User: What surface does this antibody Fv cover on its target, a phage protein?

Target sequence: MTFDELKKNKPTTSWVEYDEDGEFFTEENISATNKALDTYINNLQQLGENPTEVEVMQVVKEVVIKLNELNIEHDHFIETMEREDLYDFIDTAARIAGLESEEDITEEWREW

Starting Fv: VH: EVTLKESGPALVKPTQTLTLTCTFSGFSIDELYVRGGWIRQPPGKALEWLANISHTDFKDYNPSLKNRLTISKDTSKNQVVLTMTNMDPVDTATYYCARSQWTYTFVWGQGTMVTVSS VL: DIQMTQSPSSLSASVGDRVTITCLASEDIRKRLAWYQQKPGKAPKLLIYAASLLESGVPSRFSGSGSGTDYTLTISSLQPEDFATYYCQQAFQFPLTFGGGTKVEIK

This is the structural model for those sequences.
């Protein structure tokens, strides 16, 4: 899987599908989430080829903290299943960048 | 067409370890947001979710059984494996493998009956 | 754990009847609810996901509704092939949990 393929397959698409009334997932919080995820991918790409684990984890930290802020700002819209989807996205992108970990790479900073 | 096929022993003695394998066809367990999983149904009783494994190898277990369960995958064989230790006659059930995606709702295999008795 | 309570546990109805089955969650599950049909000796089959979205290939006589803690499966005109047990499942948090089932018998 490539970074471009991952950017086209954000989990926010599925969240909107089962929130037909827009009660929990608004244009505002979806757009903010998509922007955070796009920025995350772009920052990983800017590391170039063969980044160090430290370089990748700094980019991971940044998106996790951004999602902390968005979750507070948007009434804790990230619940258990959204967390699983976001984790899958973040971990998949980190693996594309070359990071391999059997542990939760978001846990240290995640408040969502 | 998506299909899921369970394999493993039909009879297990108490205290033994059960190992079940599910082979997926029509999709890859490595696809984005795909999760493999296991659910069981004792005869005439309710369904009980056991475990899921994501394409990134993240694992979720039913906490009532967490000490006894291990879920893993073999992407080269397109397989998901469940191991359950210390089997007891109350664990007699039909065991289903399942696939889910972002909705955590399931497409099921045909199931395999596992009987635990001496 | 989120407890799912289904009612009734069984019912009998005639072909052509409207049938409703209810599922109560012990807390708000934000429409993360699925309905399954299980015929004797077969695996469950997904009918409805996200409380109201019909799975591909499922007849339009099946519909789902509800929000919060209260959810309903409706069969608008019962057919002979609808003899089965129906289960709800919440997909909101782990552990994923199922209702106790509703057995639908055709008179």
């Amino acid at each position: 899987m490539t970074f471009d393929e991952l950017k086209k397959n954000k989990p926010t698409t599925s969240w909107v599908e089962y929130d037909e009334d827009g009660e929990f997932f608004t244009e505002e919080n979806i757009s903010a989430t998509n922007k955070a995820l796009d920025t995350y991918i772009n920052n990983l790409q800017q590391l170039g080829e063969n980044p160090t684990e430290v370089e990748v984890m700094q980019v991971v930290k940044e998106v996790v903290i951004k999602l902390n802020e968005l979750n507070i700002e948007h009434d804790h819209f990230i619940e258990t299943m959204e967390r699983e989807d976001l984790y899958d996205f973040i971990d998949t992108a980190a693996r594309i960048a070359g990071l391999e970990s059997e542990e939760d790479i978001t846990e240290e900073w995640r408040e969502w | 067409e998506v299909t899921l096929k369970e394999s493993g022993p039909a009879l297990v003695k108490p205290t033994q370890t059960l190992t079940l394998t599910c082979t997926f066809s029509g999709f890859s367990i490595d696809e984005l947001y795909v999760r493999g999983g296991w659910i069981r149904q004792p005869p005439g009783k309710a369904l009980e979710w056991l475990a899921n494994i994501s394409h990134t190898d993240f694992k979720d277990y039913n906490p009532s059984l967490k000490n006894r369960l291990t879920i893993s995958k073999d992407t080269s064989k397109n397989q998901v494996v469940l191991t359950m230790t210390n089997m007891d006659p109350v664990d007699t059930a039909t065991y289903y493998c399942a696939r889910s995606q972002w909705t955590y709702t399931f497409v099921w295999g045909q199931g395999t009956m596992v009987t635990v008795s001496s | 754990d989120i407890q799912m309570t289904q009612s009734p546990s069984s019912l009998s109805a005639s072909v052509g009847d409207r049938v409703t089955i209810t599922c109560l969650a012990s807390e708000d599950i934000r429409k993360r609810l699925a309905w399954y049909q299980q015929k004797p000796g077969k695996a469950p089959k997904l009918l409805i996901y996200a409380a109201s979205l019909l799975e591909s290939g499922v007849p339009s006589r099946f519909s789902g509704s509800g929000s919060g803690t209260d959810y309903t499966l409706t069969i608008s005109s019962l057919q002979p092939e609808d003899f089965a047990t129906y289960y709800c499942q919440q997909a909101f948090q782990f552990p994923l949990t199922f209702g106790g089932g509703t057995k639908v018998e055709i008179k």

Model: It covers a largely helical, strongly acidic surface. The heavy chain (HC) lies over target E84, D85 and D88 and a less polar patch around M1, L6 and P11. The light chain (LC) meets target Y18, D21, F24 and E79 through E82. Numbering is sequential along each chain, not by an antibody scheme. All structures and binding changes here are computed, with no measurement to confirm them.

User: How does the variant HC L32Y + LC L53H fare?

Model: HC L32, in CDR-H1, rests against target M1, L6 and N9, while LC L53, in CDR-L2, only grazes target E17. Predicted binding is weaker, so the start remains the working design. The variant cannot be placed reliably on the target. Tyrosine may be too bulky for the leucine's site, but neither swap can be blamed individually.

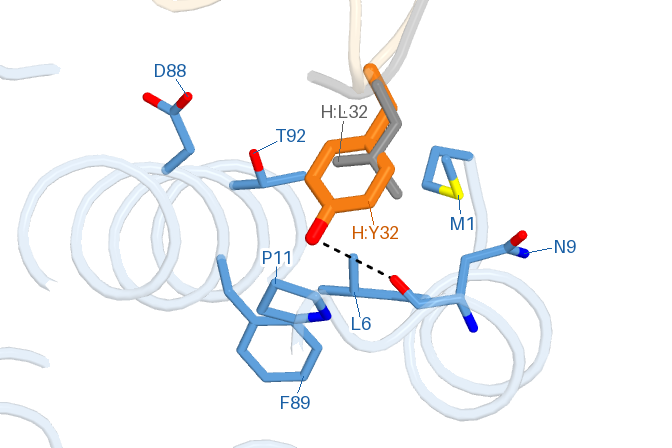
HC L32Y near target M1, L6 and N9, with the old side chain gray, the new one orange and target residues blue. These views use one predicted model apiece and draw its polar contacts as dashes; the text goes by what most predictions agree on, which may be fewer bonds.

User: What about HC R35Y + LC L53N?

Model: HC R35 forms salt bridges with target D85 and D88, and LC L53 brushes target E17. The pair is predicted to be damaging and is dropped. Its modelled position is uncertain. Removing a positive charge from between acidic residues is a plausible cause, though the LC swap may contribute.

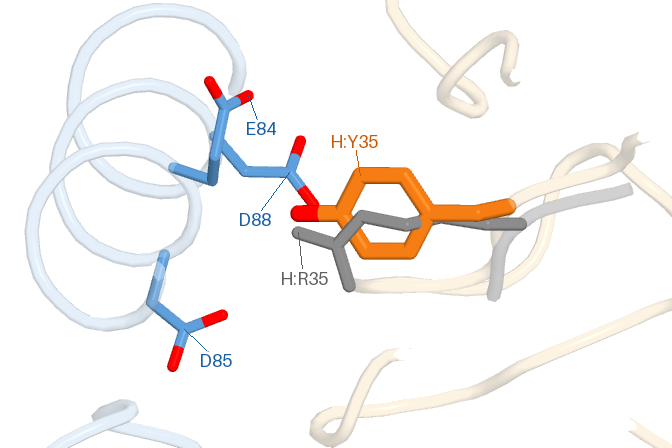
HC R35Y beside target E84, D85 and D88.

User: And HC Y33L alone?

Model: The tyrosine hydrogen-bonds to the backbone of target N9 and lies against P11 and D88. The swap brings a large predicted loss and is discarded. No dependable binding geometry emerges, but leucine's side chain cannot make that hydrogen bond and probably fills the site less well.

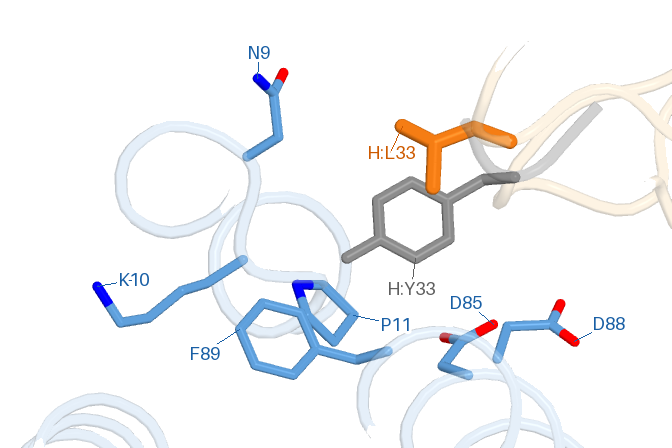
HC Y33L with target N9, P11, D85 and D88.

User: What does HC F58K do?

Model: This CDR-H2 phenylalanine leans on target E84 and Y87. Lysine is predicted to boost binding greatly, and the variant becomes the working design. It touches the same residues and adds a salt bridge to E84. Its hydrocarbon stem likely stands in for the ring while its charged tip complements the acid. Nearby, HC Y33 gains contact with target D85, and HC T56 settles against target D88.

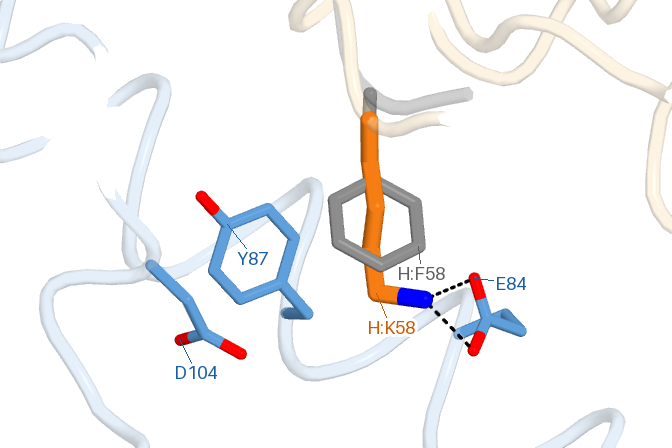
HC F58K next to target E84 and Y87.

User: Does HC V34L change anything?

Model: This CDR-H1 valine has no consistent contact with the target. The swap is predicted to be neutral and is not kept. Leucine does not engage the target either, which probably explains the indifference.

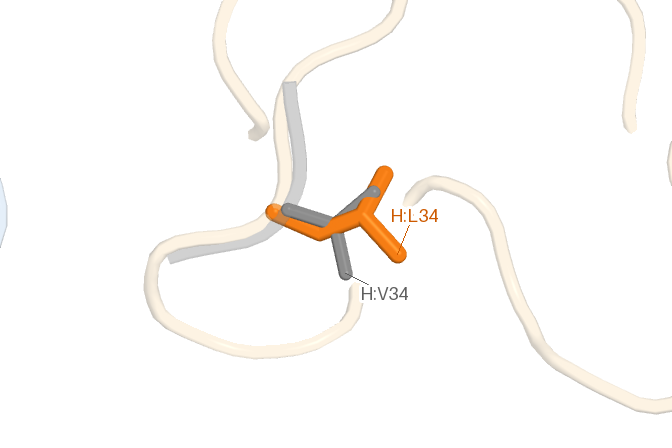
HC V34L, with no target residue close enough to draw.

User: How about LC R30M?

Model: In CDR-L1, this arginine lies along target F24 and E79 and forms a salt bridge with E79. Methionine is predicted to be tolerated, with no gain, so arginine stays. The salt bridge disappears, but contact with both residues survives, suggesting that a long, flexible side chain matters more here than charge.

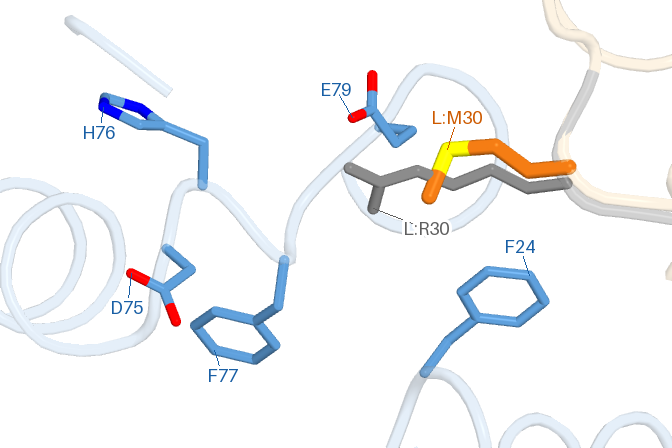
LC R30M near target F24 and E79.

User: What happens with LC L53I?

Model: In the working design, the leucine touches target Y18 and E20. Predicted binding is about the same, and leucine is retained. Isoleucine meets the same residues, so the different branching seems unimportant.

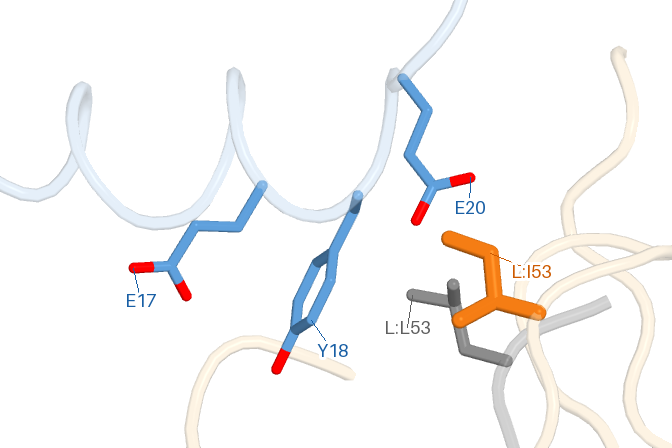
LC L53I alongside target E17, Y18 and E20.

User: And HC L32D?

Model: The leucine sits against target M1, L6 and N9. Aspartate is predicted to be strongly deleterious and is rejected. The modelled complex is too uncertain to show new contacts. A short, charged side chain probably suits this greasy patch poorly, especially on an already negative target.

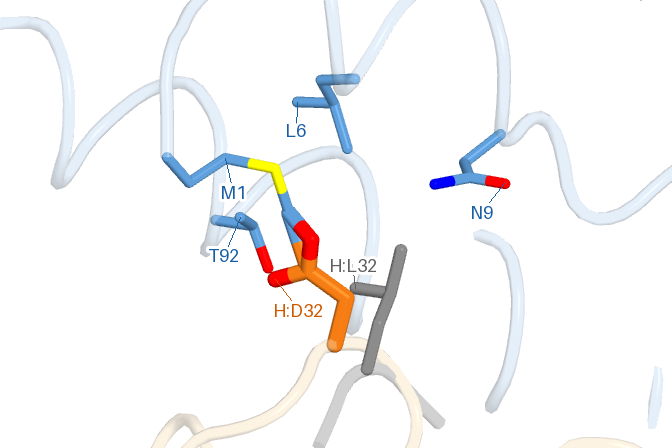
HC L32D with target M1, L6, N9 and T92.

User: What is the prediction for LC R30Y?

Model: The arginine contacts target F24 and pairs with E79. Tyrosine is predicted to diminish binding and is not adopted. It still touches F24 but loses E79 altogether. Since methionine gives up the charge without a predicted penalty, the likelier problem is that a rigid ring cannot lie along E79.

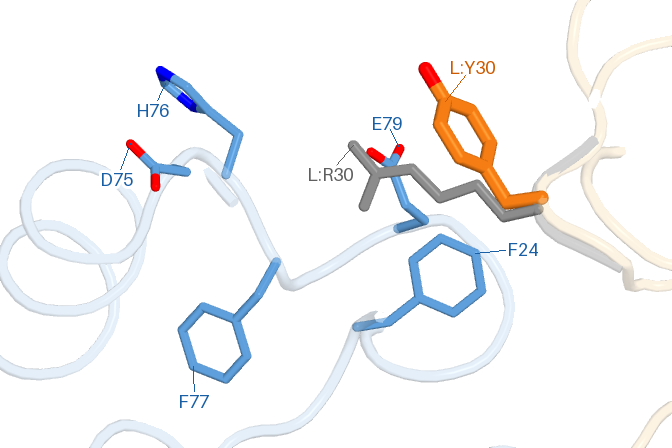
LC R30Y near target F24 and E79.

User: How does HC K58G compare?

Model: The lysine runs along target E84 and Y87, with its salt bridge to E84. Predicted binding is far weaker, so lysine stays. Glycine makes no lasting target contact, and several contacts elsewhere go, including HC Y33 with target D85. The side chain at HC 58 appears both to grip the helix and to steady the surrounding interface.

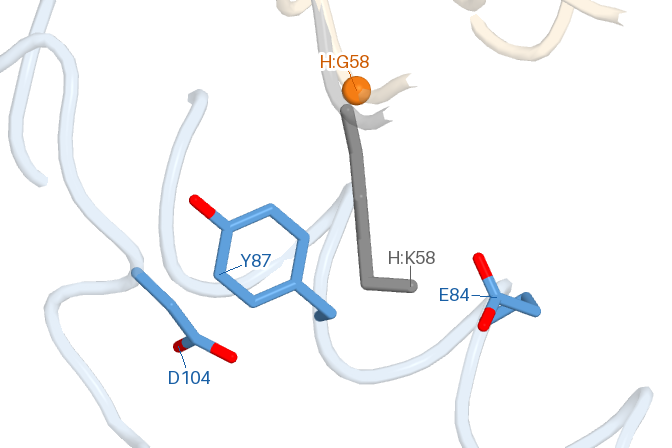
HC K58G next to target E84 and Y87.

User: What about HC W102S?

Model: This CDR-H3 tryptophan rests on target P11 and S14. Serine is predicted to be beneficial and enters the working design. It hydrogen-bonds to target D85, while HC R35 gains a hydrogen bond to the backbone of target E84. A small hydroxyl side chain may fit beside the acidic helix more comfortably than a bulky ring.

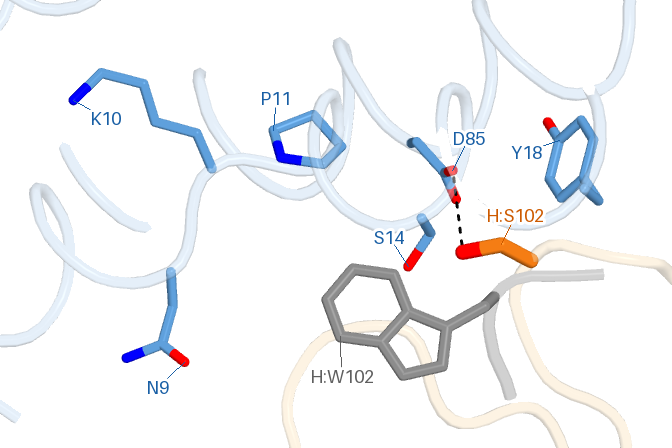
HC W102S among target P11, S14, Y18 and D85.

User: With that serine in place, what does HC Y33L do?

Model: The tyrosine still bonds to the backbone of target N9 and touches P11, D85 and D88. The swap is again predicted to be highly damaging, and tyrosine is kept. Leucine holds on to P11 and D85 but loses N9 and D88, and the new hydrogen bonds from HC S102 and R35 vanish too. The large ring with its hydrogen-bond donor seems to anchor this region.

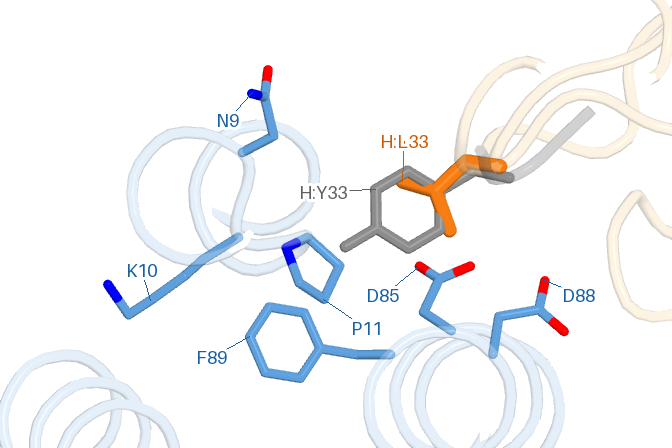
HC Y33L beside target N9, P11, D85 and D88.

User: And HC D60N + LC Q93D?

Model: HC D60, in CDR-H2, sits close to the like charge of target E84. LC Q93, in CDR-L3, only skims target T80 and M81. Together the swaps give a predicted gain, and both join the working design. HC N60 hydrogen-bonds to E84, while LC D93 rests against T80 and hydrogen-bonds to it. Relief of repulsion and a closer fit at T80 could each help, but no variant separates them.

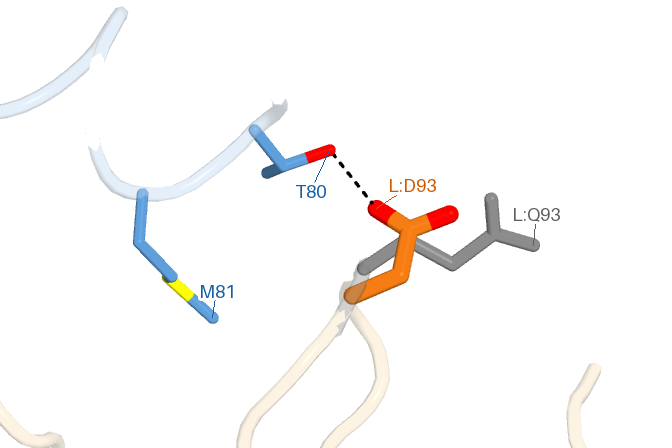
LC Q93D with target T80 and M81.

User: Does HC T103G matter?

Model: This CDR-H3 threonine contacts target Y18. Predicted binding is essentially unchanged, so the working design stands. Glycine scarcely reaches Y18, and LC K31 loses a salt bridge to target E23. Gains elsewhere, including a hydrogen bond from LC Y49 to target E17, may compensate.

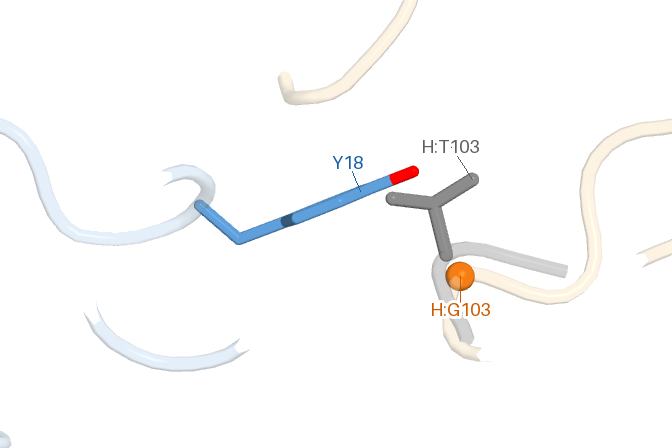
HC T103G beside target Y18.

User: How does HC Y33W + HC R35E turn out?

Model: HC Y33 bonds to the backbone of target N9 and touches P11, D85 and D88, while HC R35 pairs with D85 and D88. The combination is predicted to be deleterious and is set aside. Tryptophan keeps the N9 bond and extends to target L6 and F89, but glutamate finds no stable partner. HC H55 and S102 also lose their hydrogen bonds, to target T92 and D85 respectively. An acid facing acids is the likelier culprit, although tryptophan's own effect is unknown.

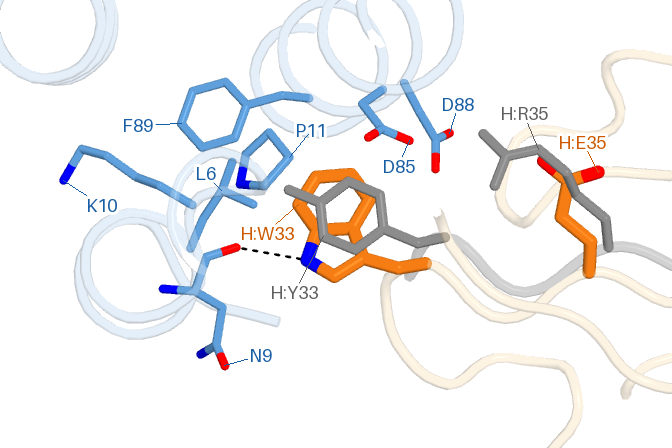
HC Y33W + HC R35E near target L6, N9, P11, D85, D88 and F89.

User: What about HC Y104G + LC A91P?

Model: HC Y104, in CDR-H3, lies against target M81, which LC A91, in CDR-L3, just brushes. The pair is predicted to be neutral and is not carried forward. Glycine loses the contact, and proline remains at the fringe of M81. The tyrosine may contribute little, or new contacts of HC L32 and T56 with target D88 may offset its removal.

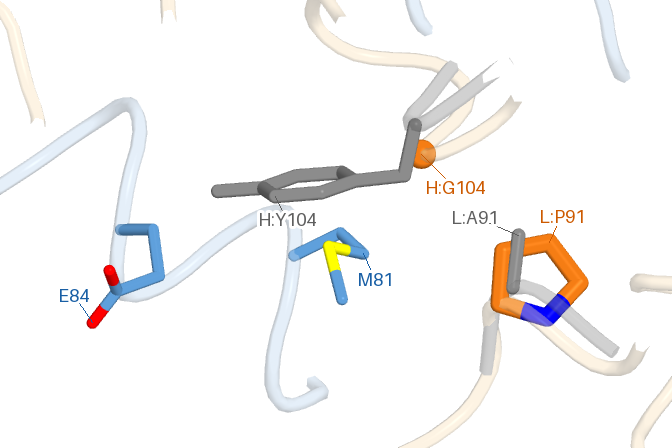
HC Y104G + LC A91P with target M81 and E84.

User: Which design comes out best overall?

Model: It is the one carrying HC F58K + HC D60N + HC W102S + LC Q93D. Its predicted binding is far stronger than that of the start, and its interface is modelled with confidence.

Final Fv: VH: EVTLKESGPALVKPTQTLTLTCTFSGFSIDELYVRGGWIRQPPGKALEWLANISHTDKKNYNPSLKNRLTISKDTSKNQVVLTMTNMDPVDTATYYCARSQSTYTFVWGQGTMVTVSS VL: DIQMTQSPSSLSASVGDRVTITCLASEDIRKRLAWYQQKPGKAPKLLIYAASLLESGVPSRFSGSGSGTDYTLTISSLQPEDFATYYCQQAFDFPLTFGGGTKVEIK

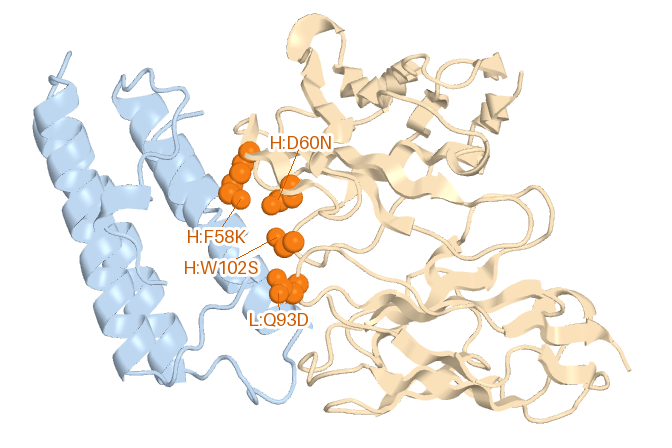
The whole final complex, with the target pale blue, the binder pale orange and side chains that differ from the start as orange spheres.

User: So what does this target want from a binder?

Model: The predictions favor positive charges and hydrogen-bond donors along its acidic helix. That means a long cationic side chain at HC 58 against target E84 and Y87, a small hydroxyl at HC 102 for target D85, and probably arginine at HC 35 between target D85 and D88. They also favor tyrosine at HC 33, reaching the backbone of target N9, and leucine at HC 32 against target M1 and L6. HC N60 and LC D93 are supported only as a pair.

LC 30 appears to need length and flexibility more than charge. The swaps HC V34L, HC T103G, LC L53I and HC Y104G + LC A91P leave predicted binding about level. The predictions argue against leucine at HC 33, glycine at HC 58, tyrosine at LC 30, aspartate at HC 32 and, probably, any acid directly facing target E84, D85 or D88.